Biochemist: What stands out at this site is His12 of the target, a PilZ domain-containing protein from a Nitrospiraceae bacterium. Its ring can both stack and hydrogen-bond. Here is the target sequence: MDRRLAPRFKVHLPISFSGVSLTGEGIVVNLSLGGCTIDSEQKVQRWKYLTLRIFMPDQDAPLMVDRAQVRSSRRRRLLVLEFLAMQPQEQARLHRFVSALEKAPRH
And here is the 81-residue minibinder we begin with: MREELEEFRGWVAFFLAHLERGRPPPGGAVRYLKYMARENRSEDPELADLLERAYREARADPSRQEELFEEAYEALSRALA

Folding the sequences together gives this model.
Amino acid sequence: MDRRLAPRFKVHLPISFSGVSLTGEGIVVNLSLGGCTIDSEQKVQRWKYLTLRIFMPDQDAPLMVDRAQVRSSRRRRLLVLEFLAMQPQEQARLHRFVSALEKAPRH
Amino acid sequence: MREELEEFRGWVAFFLAHLERGRPPPGGAVRYLKYMARENRSEDPELADLLERAYREARADPSRQEELFEEAYEALSRALA
């Protein structure tokens, strides 16, 4: 599957993340079924793996991504992440949220 | 821009709900103040200045976080009025 073709939506969601010997916080600024970009002051090297906790509106628990990989680490604090592992119930939550963004009323 | 400001105010309310219960806010809440300042810099510099100041003060003194997030909520409300 070519993840470059998955639609990305502009969002403003709080996120926390952790990896081996690091933790960090930031804001998800775009989101797709296959990945996201986050604005964070925590530096993370390209190719490193992270666990993600993404907060979504009107939901008690954050969306859990068990494993994501850093595909790009920009100097302006942008981390581009690919989602590698999610539990099926979390994947369904993500799918519903992204579907709602596609269908959001414009009036 | 109005829908975005309403979203921002909603997140600030979420952070305040944690603080009012004596809990730390979700990870990234303080940084969210700086993010909102940046997003408003061009269209509402006065709001952006207030949010940036709230960020700096909340970082410097965690005991003031509830007060500062309340100020941010009020500022966003004024911008939406």
How does the starting design meet that histidine?

Structural biologist: With two helices. Glu4, Glu7, Phe8 and Trp11 on helix 1 and Tyr32 and Tyr35 on helix 2 all touch His12 of the target. Trp11 also covers Leu13, Pro14, Phe55, Met56 and Pro57, while Arg31, Lys34 and Arg38 of the binder face the target's acidic Asp39 and Glu41. All of this is modelled: the structures are computed, and so is every verdict on whether a change helps, hurts or preserves binding.

Biochemist: Start with F14E, on helix 1. Is this variant an improvement over the working design for binding the target?

Structural biologist: No, it's predicted to be on par, so the working design stays as it was. Phe14 rests against the target's Phe55. Glu14 gives that up, and its side chain hydrogen-bonds to the backbone of Asp58, though close to that residue's like charge. The new hydrogen bond may roughly pay for the lost hydrophobic contact.

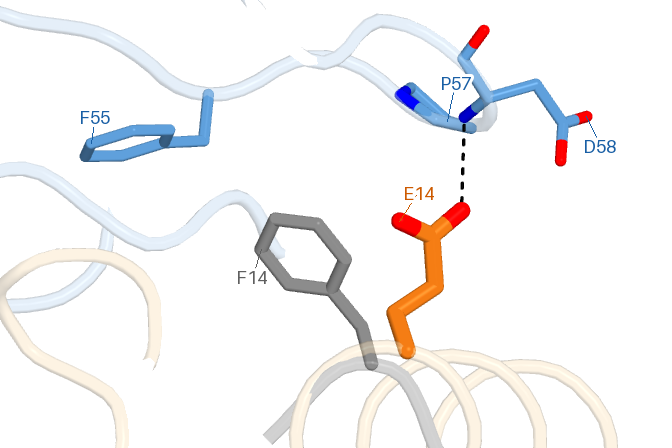
Close-up of F14E, with the old side chain in gray, the new one in orange and the target's Phe55, Pro57 and Asp58 in blue. The close-ups each come from a single predicted structure, whose polar contacts are dashed; only those that persist from model to model count as bonds in the text.

Biochemist: Next is Y35I, on helix 2. Does binding to the target get worse or better?

Structural biologist: Most likely neither, by the prediction, and the substitution is not carried forward. Tyr35 hydrogen-bonds to His12 and lies against His12, Ile27 and Val29. Ile35 keeps only the contacts with His12 and Ile27, and Glu4 and Glu7 of the binder lose their touch on His12 as well. Isoleucine is probably tolerated because it still offers a hydrophobic surface to Ile27.

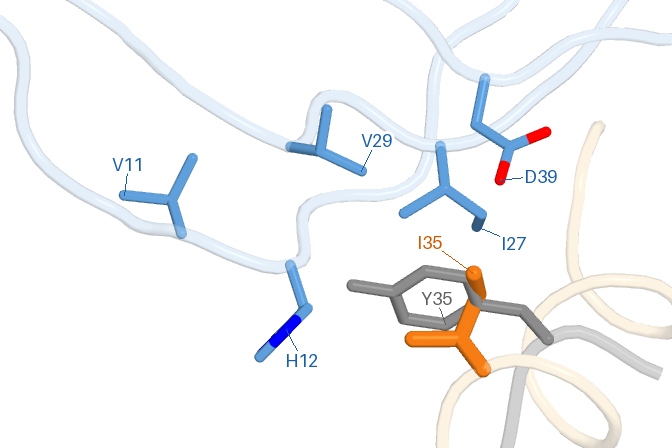
Close-up of Y35I beside the target's Val11, His12, Ile27, Val29 and Asp39.

Biochemist: Say what N40S, further along helix 2, does to the interaction with the target.

Structural biologist: It tightens the interaction, according to the prediction, and Ser40 joins the working design. The contacts don't explain why. Neither Asn40 nor Ser40 of the binder has a steady contact with the target. The one change noted is elsewhere, where the binder's Arg31 comes to rest on the target's own Ser40.

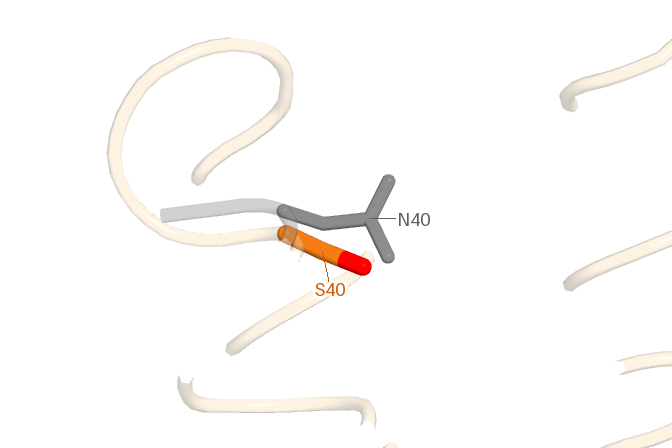
Close-up of N40S, where no target residue is near enough to be drawn.

Biochemist: On helix 1, take E7R. Is it predicted to be an improvement on the working design?

Structural biologist: No, a large step backward, so Glu7 stays. Glu7 sits against His12, whereas Arg7 reaches away to hydrogen-bond with the backbone of His107. Around it, Glu4 loses a salt bridge with the target's Lys10, Phe8 leaves His12, and Trp11 loses its hydrogen bond to the His12 backbone. A likely reason is charge: a positive side chain suits a patch containing Lys10 poorly.

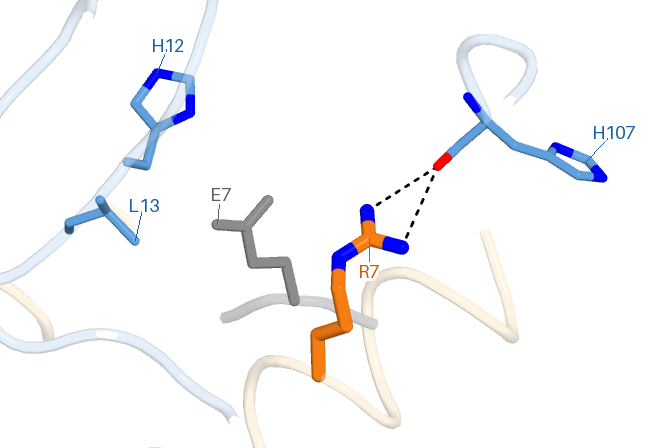
Close-up of E7R with the target's His12, Leu13 and His107.

Biochemist: The next step pairs E3I on helix 1 with Y35K on helix 2. I need a binder at least as good as the working design. Does E3I/Y35K clear that bar?

Structural biologist: No, it is predicted to fall far short, and neither substitution is kept. Glu3 only grazes Arg106 and His107, while Tyr35 has its hydrogen bond to His12 and its contacts with His12, Ile27 and Val29. The variant's placement on the target can't be modelled reliably, so there are no new contacts to read. Putting a charged lysine where an aromatic ring met Ile27 and Val29 may well hurt, but the two changes came together and the blame can't be divided.

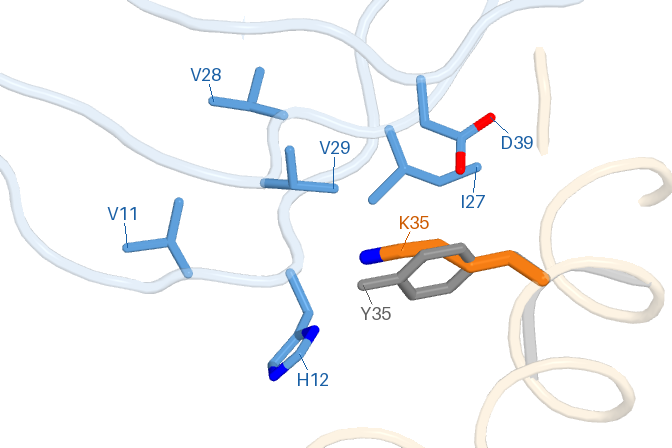
Close-up of Y35K from the E3I/Y35K step, laid onto the earlier design's pose, with the target's Val11, His12, Ile27, Val28, Val29 and Asp39.

Biochemist: Describe how the Y32V variant, changed on helix 2, binds the target compared with the working design.

Structural biologist: It is expected to bind much more weakly, so Tyr32 remains. Tyr32 hydrogen-bonds to the backbone of His12 and lies on Pro14 and Ile27. Val32 keeps only Ile27. Glu7 gains a hydrogen bond to His12, evidently without making up the difference. Valine is smaller and has no hydroxyl, which probably accounts for much of the loss.

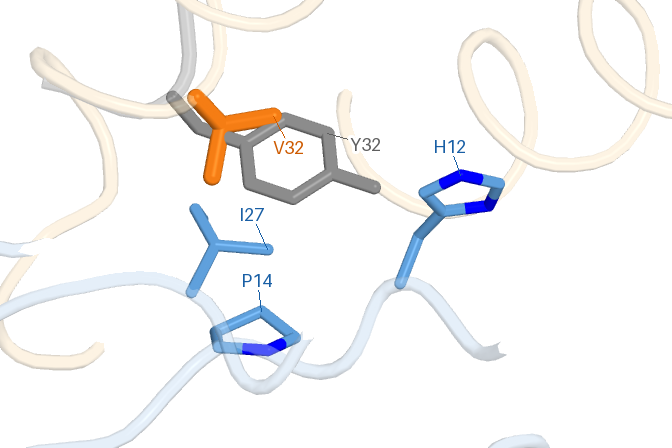
Close-up of Y32V with the target's His12, Pro14 and Ile27.

Biochemist: F8L is on helix 1. Is this variant an improvement over the working design for binding the target?

Structural biologist: No, it's predicted to be a big step backward, and Phe8 stays. Phe8 lies against His12. With Leu8, the model no longer places the binder dependably, so its contacts can't be compared. Leucine is hydrophobic too, but it lacks the aromatic ring that can stack with histidine, and that may be what matters.

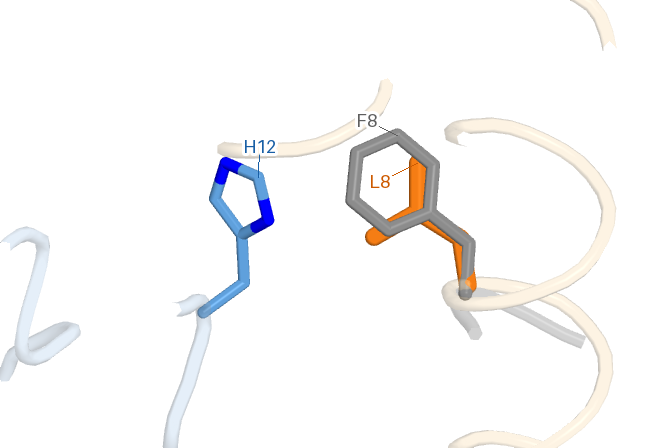
Close-up of F8L beside the target's His12.

Biochemist: Can you tell me whether binding gets worse or better with R31Y, at the start of helix 2?

Structural biologist: Better, most likely, and Tyr31 enters the working design. Arg31 has a salt bridge with Asp39 and touches Ser40, but sits near the like charge of the target's Arg77. Tyr31 spreads over Glu25, Gly26, Ile27, Asp39, Ser40 and Glu41, and still hydrogen-bonds to Asp39. The gain plausibly comes from that broader contact, made without a positive charge beside Arg77.

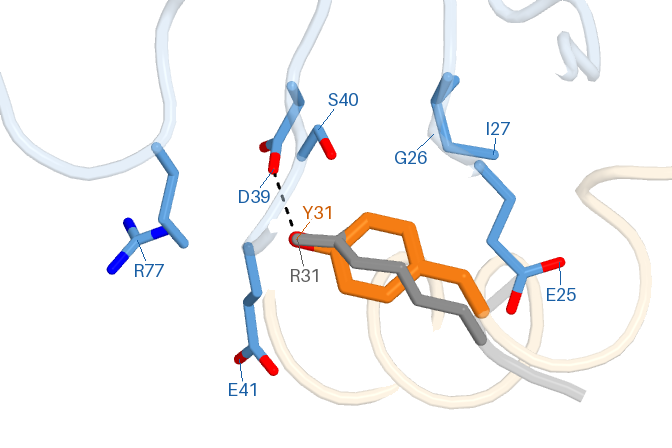
Close-up of R31Y with the target's Glu25, Gly26, Ile27, Asp39, Ser40, Glu41 and Arg77.

Biochemist: The next step brings back F14E, this time with G10A, also on helix 1. Say what G10A/F14E does to the interaction with the target.

Structural biologist: It tightens the interaction, by the prediction, and both substitutions are carried forward. Phe14 had been touching Phe55, Gln59 and Asp60. Glu14 instead sits on Pro57 and hydrogen-bonds to the backbone of Asp58, again near its like charge. Neither Gly10 nor Ala10 steadily touches the target, though alanine generally favors a helix more than glycine does, which may help. F14E alone came out level in the earlier background, but G10A was never tried alone, so the credit stays with the pair.

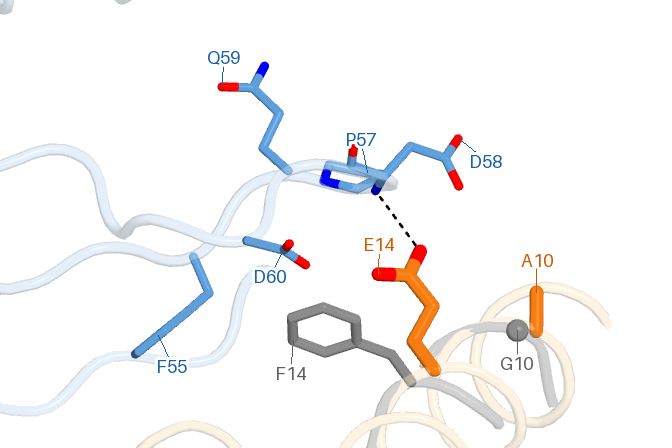
Close-up of G10A/F14E with the target's Phe55, Pro57, Asp58, Gln59 and Asp60.

Biochemist: Back to position 31, with Y31T. Is it predicted to be an improvement on the working design?

Structural biologist: No, a large step backward, so Tyr31 stays. Thr31 hydrogen-bonds to Glu25 and touches Glu25 and Gly26, but loses Tyr31's contacts with Ile27, Asp39, Ser40 and Glu41. Trp11 also gives up its hydrogen bond to the His12 backbone and its contacts with Leu13 and Phe55. Threonine is probably just too small to cover this surface.

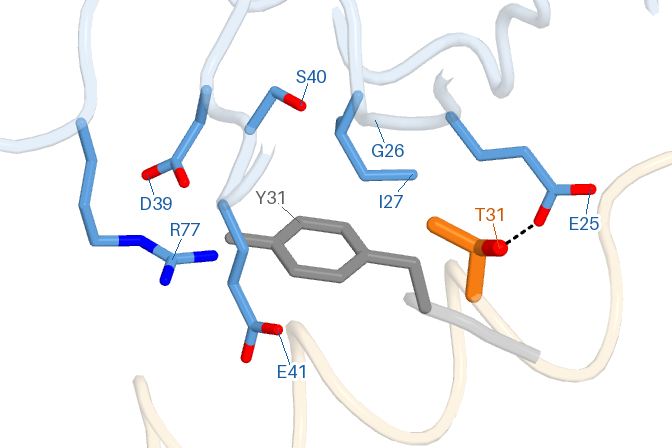
Close-up of Y31T with the target's Glu25, Gly26, Ile27, Asp39, Ser40, Glu41 and Arg77.

Biochemist: And Y32L, next door? I need a binder at least as good as the working design. Does it clear that bar?

Structural biologist: No, it is predicted to fall short, and Tyr32 is kept. The contacts explain this only in part. In the current model Tyr32 touches just Ile27, and Leu32 does too. Tyr35 loses its hydrogen bond to His12, while Phe8 regains contact with that residue. Leucine, like valine before it, lacks tyrosine's ring and hydroxyl, and that may be the cost.

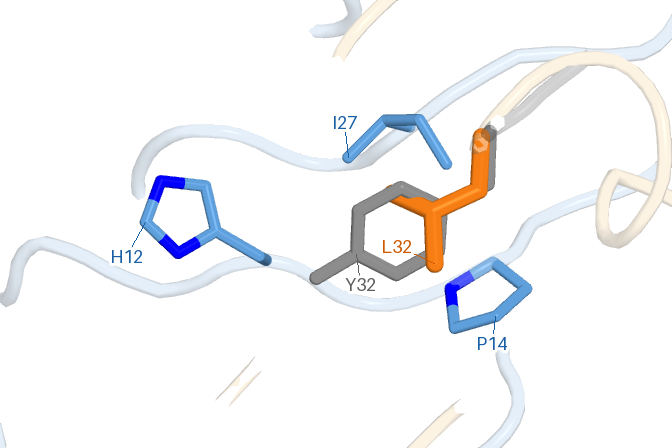
Close-up of Y32L with the target's His12, Pro14 and Ile27.

Biochemist: Now a pair: E4K on helix 1 and G27Y in the loop between the helices. How does E4K/G27Y bind the target compared with the working design?

Structural biologist: Much more weakly, the prediction says, so neither is adopted. Glu4 has a salt bridge with Lys10, and Lys4 keeps only the contact with His12. Gly27 pairs backbone to backbone with Ile15, and Tyr27 trades that for contact with Ser16. Lysine facing Lys10 is an unfavorable match of charges, but the loop change could matter as much, and nothing here separates them.

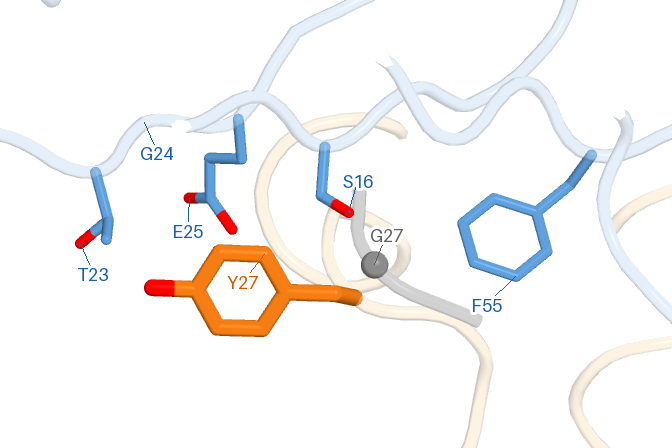
Close-up of G27Y from the E4K/G27Y step, with the target's Ser16, Thr23, Gly24, Glu25 and Phe55.

Biochemist: On helix 2, K34L. Is this variant an improvement over the working design for binding the target?

Structural biologist: No, it's predicted to be on par, and Lys34 stays. Lys34 forms a salt bridge with Glu41, which Leu34 hardly reaches. The binder's Arg38 bridges to Glu41 instead, letting go of Asp39, and Tyr35 loses its hydrogen bond to His12. Arg38 supplying the missing positive charge may be why the change costs so little.

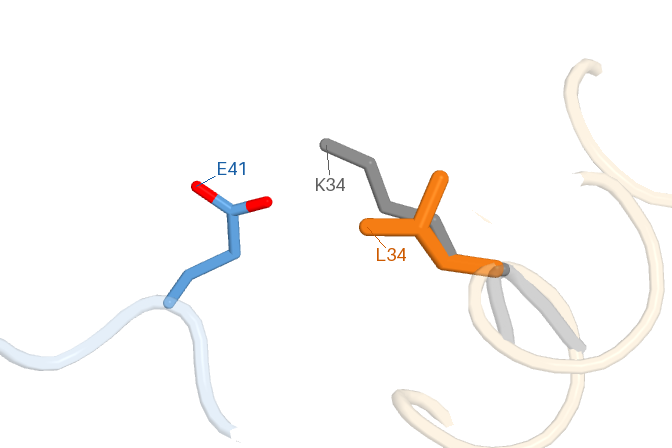
Close-up of K34L beside the target's Glu41.

Biochemist: Does binding get worse or better with E3N/W11V, both on helix 1?

Structural biologist: Much worse, most likely, and the working design is unchanged. Glu3 makes only slight contact with His107, and Asn3 makes none that lasts. Trp11 hydrogen-bonds to the His12 backbone and covers Leu13, Pro14, Phe55, Met56 and Pro57; Val11 keeps Pro14 alone. The loss of that large aromatic surface is the likelier cause, though the pair was not tested separately.

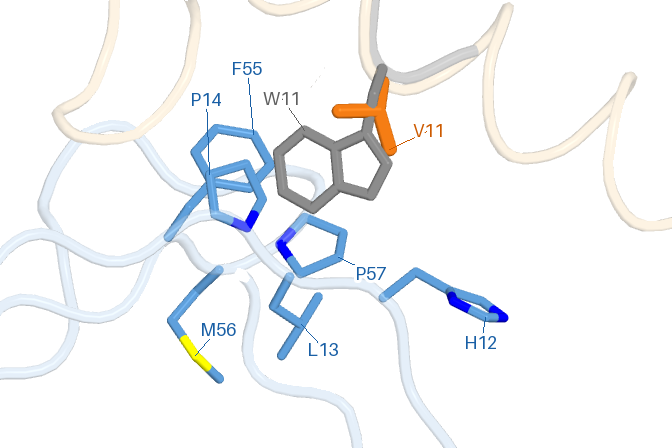
Close-up of W11V from the E3N/W11V step, with the target's His12, Leu13, Pro14, Phe55, Met56 and Pro57.

Biochemist: Position 34 again, with K34R. Say what it does to the interaction with the target.

Structural biologist: Nothing notable; the interaction is predicted to hold, and Lys34 stays. Arg34 keeps both the contact and the salt bridge with Glu41, and Arg38 adds a bridge to the same residue. One positive side chain has replaced another, which fits the level result.

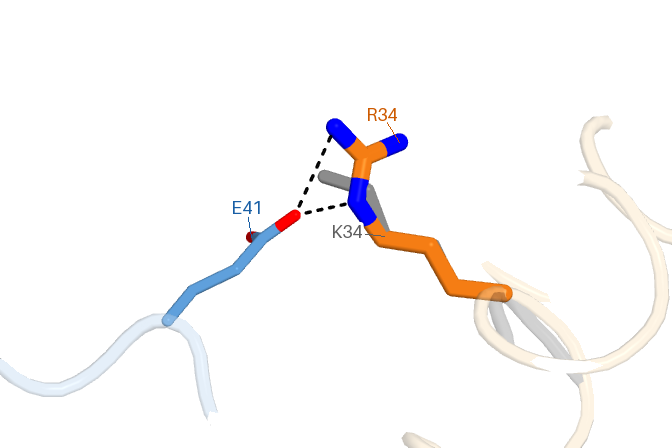
Close-up of K34R beside the target's Glu41.

Biochemist: Y35D returns to the middle of helix 2. Is it predicted to be an improvement on the working design?

Structural biologist: No, a large step backward, so Tyr35 remains. Tyr35 hydrogen-bonds to His12 and touches His12, Ile27, Val29 and Asp39. With Asp35, the model gives no trustworthy placement to compare. A negative charge set among Ile27, Val29 and the acidic Asp39 is a plausible reason.

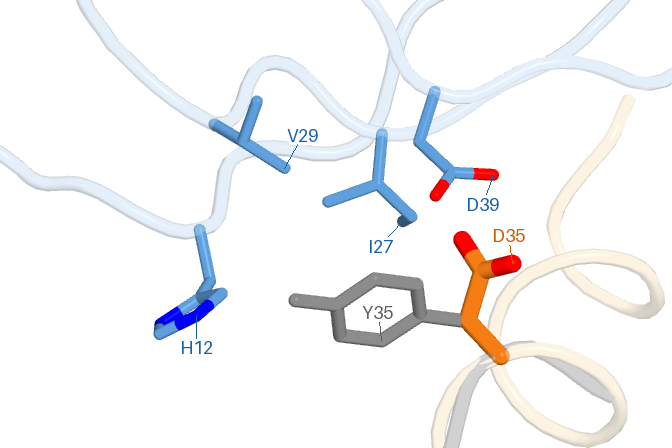
Close-up of Y35D, laid onto the earlier design's pose, with the target's His12, Ile27, Val29 and Asp39.

Biochemist: R21S lies toward the end of helix 1. Does it clear the bar of being at least as good as the working design?

Structural biologist: Yes, it is predicted to match it, though without a gain it isn't carried forward. Arg21 makes only a marginal contact with Asp60, and Ser21 has no steady one. With so little contact at stake, a level result is unsurprising.

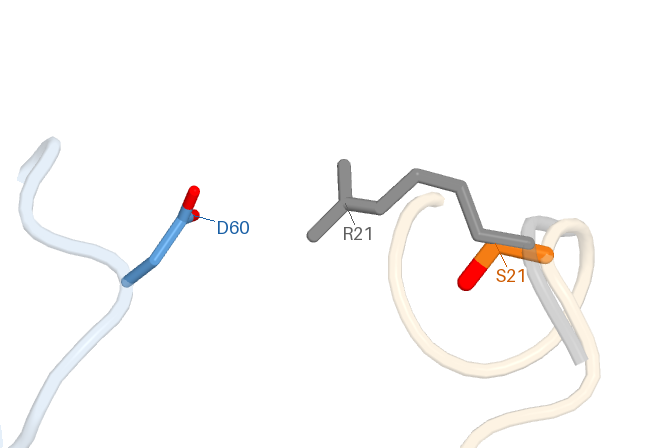
Close-up of R21S beside the target's Asp60.

Biochemist: Then G27P, in the loop. How does it bind the target compared with the working design?

Structural biologist: Much more weakly, by the prediction, and Gly27 is kept. Pro27 touches Ser16, Glu25 and Phe55, yet the backbone pairing with Ile15 is gone, and Glu14 loses its hydrogen bond to the Asp58 backbone. Proline's rigid ring restricts the backbone, which probably doesn't suit a spot where the backbone itself makes the contact.

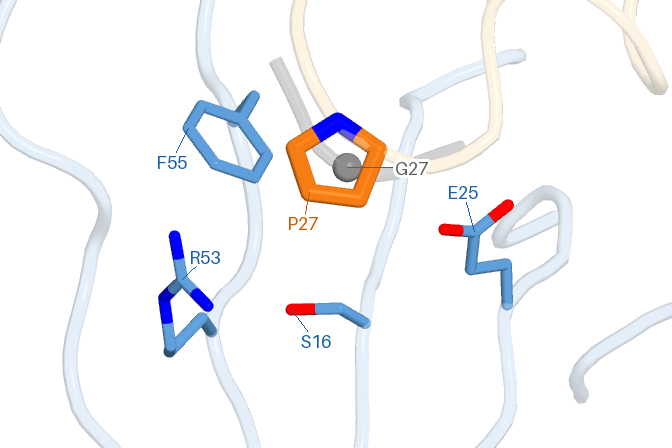
Close-up of G27P with the target's Ser16, Glu25, Arg53 and Phe55.

Biochemist: So which design comes out on top?

Structural biologist: The one carrying G10A, F14E, R31Y and N40S, predicted to bind far better than the start: MREELEEFRAWVAEFLAHLERGRPPPGGAVYYLKYMARESRSEDPELADLLERAYREARADPSRQEELFEEAYEALSRALA

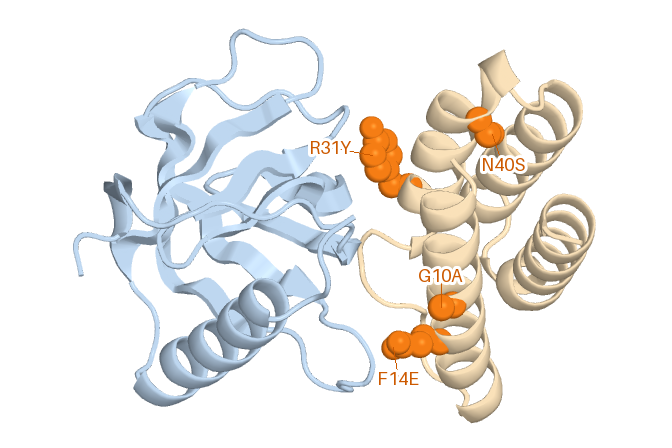
The whole final complex, with the target in pale blue, the binder in pale orange and the side chains that differ from the start as orange spheres.

Biochemist: What does this target want from a binder?

Structural biologist: The predictions favor aromatic side chains around His12 and the neighboring strands. Position 8 wants phenylalanine rather than leucine, and position 32 wants tyrosine rather than valine or leucine. At 31, tyrosine beats both arginine and threonine. Position 35 takes tyrosine or, in the early background, isoleucine; aspartate fails there, and lysine did in a paired step. Trp11 looks central, though its replacement was also tested only in a pair.

Charge matters next. Keep Glu7, and probably Glu4, near Lys10, and avoid positive charge there. Facing Glu41, position 34 is forgiving: lysine, arginine and leucine come out level, perhaps because Arg38 can help. Glu14 is acceptable alone and was part of a gain with Ala10.

In the loop, keep Gly27. Proline is predicted to hurt, and tyrosine did alongside E4K. Position 21 appears free to vary, and the benefit of Ser40 is best taken as a prediction the contacts leave unexplained.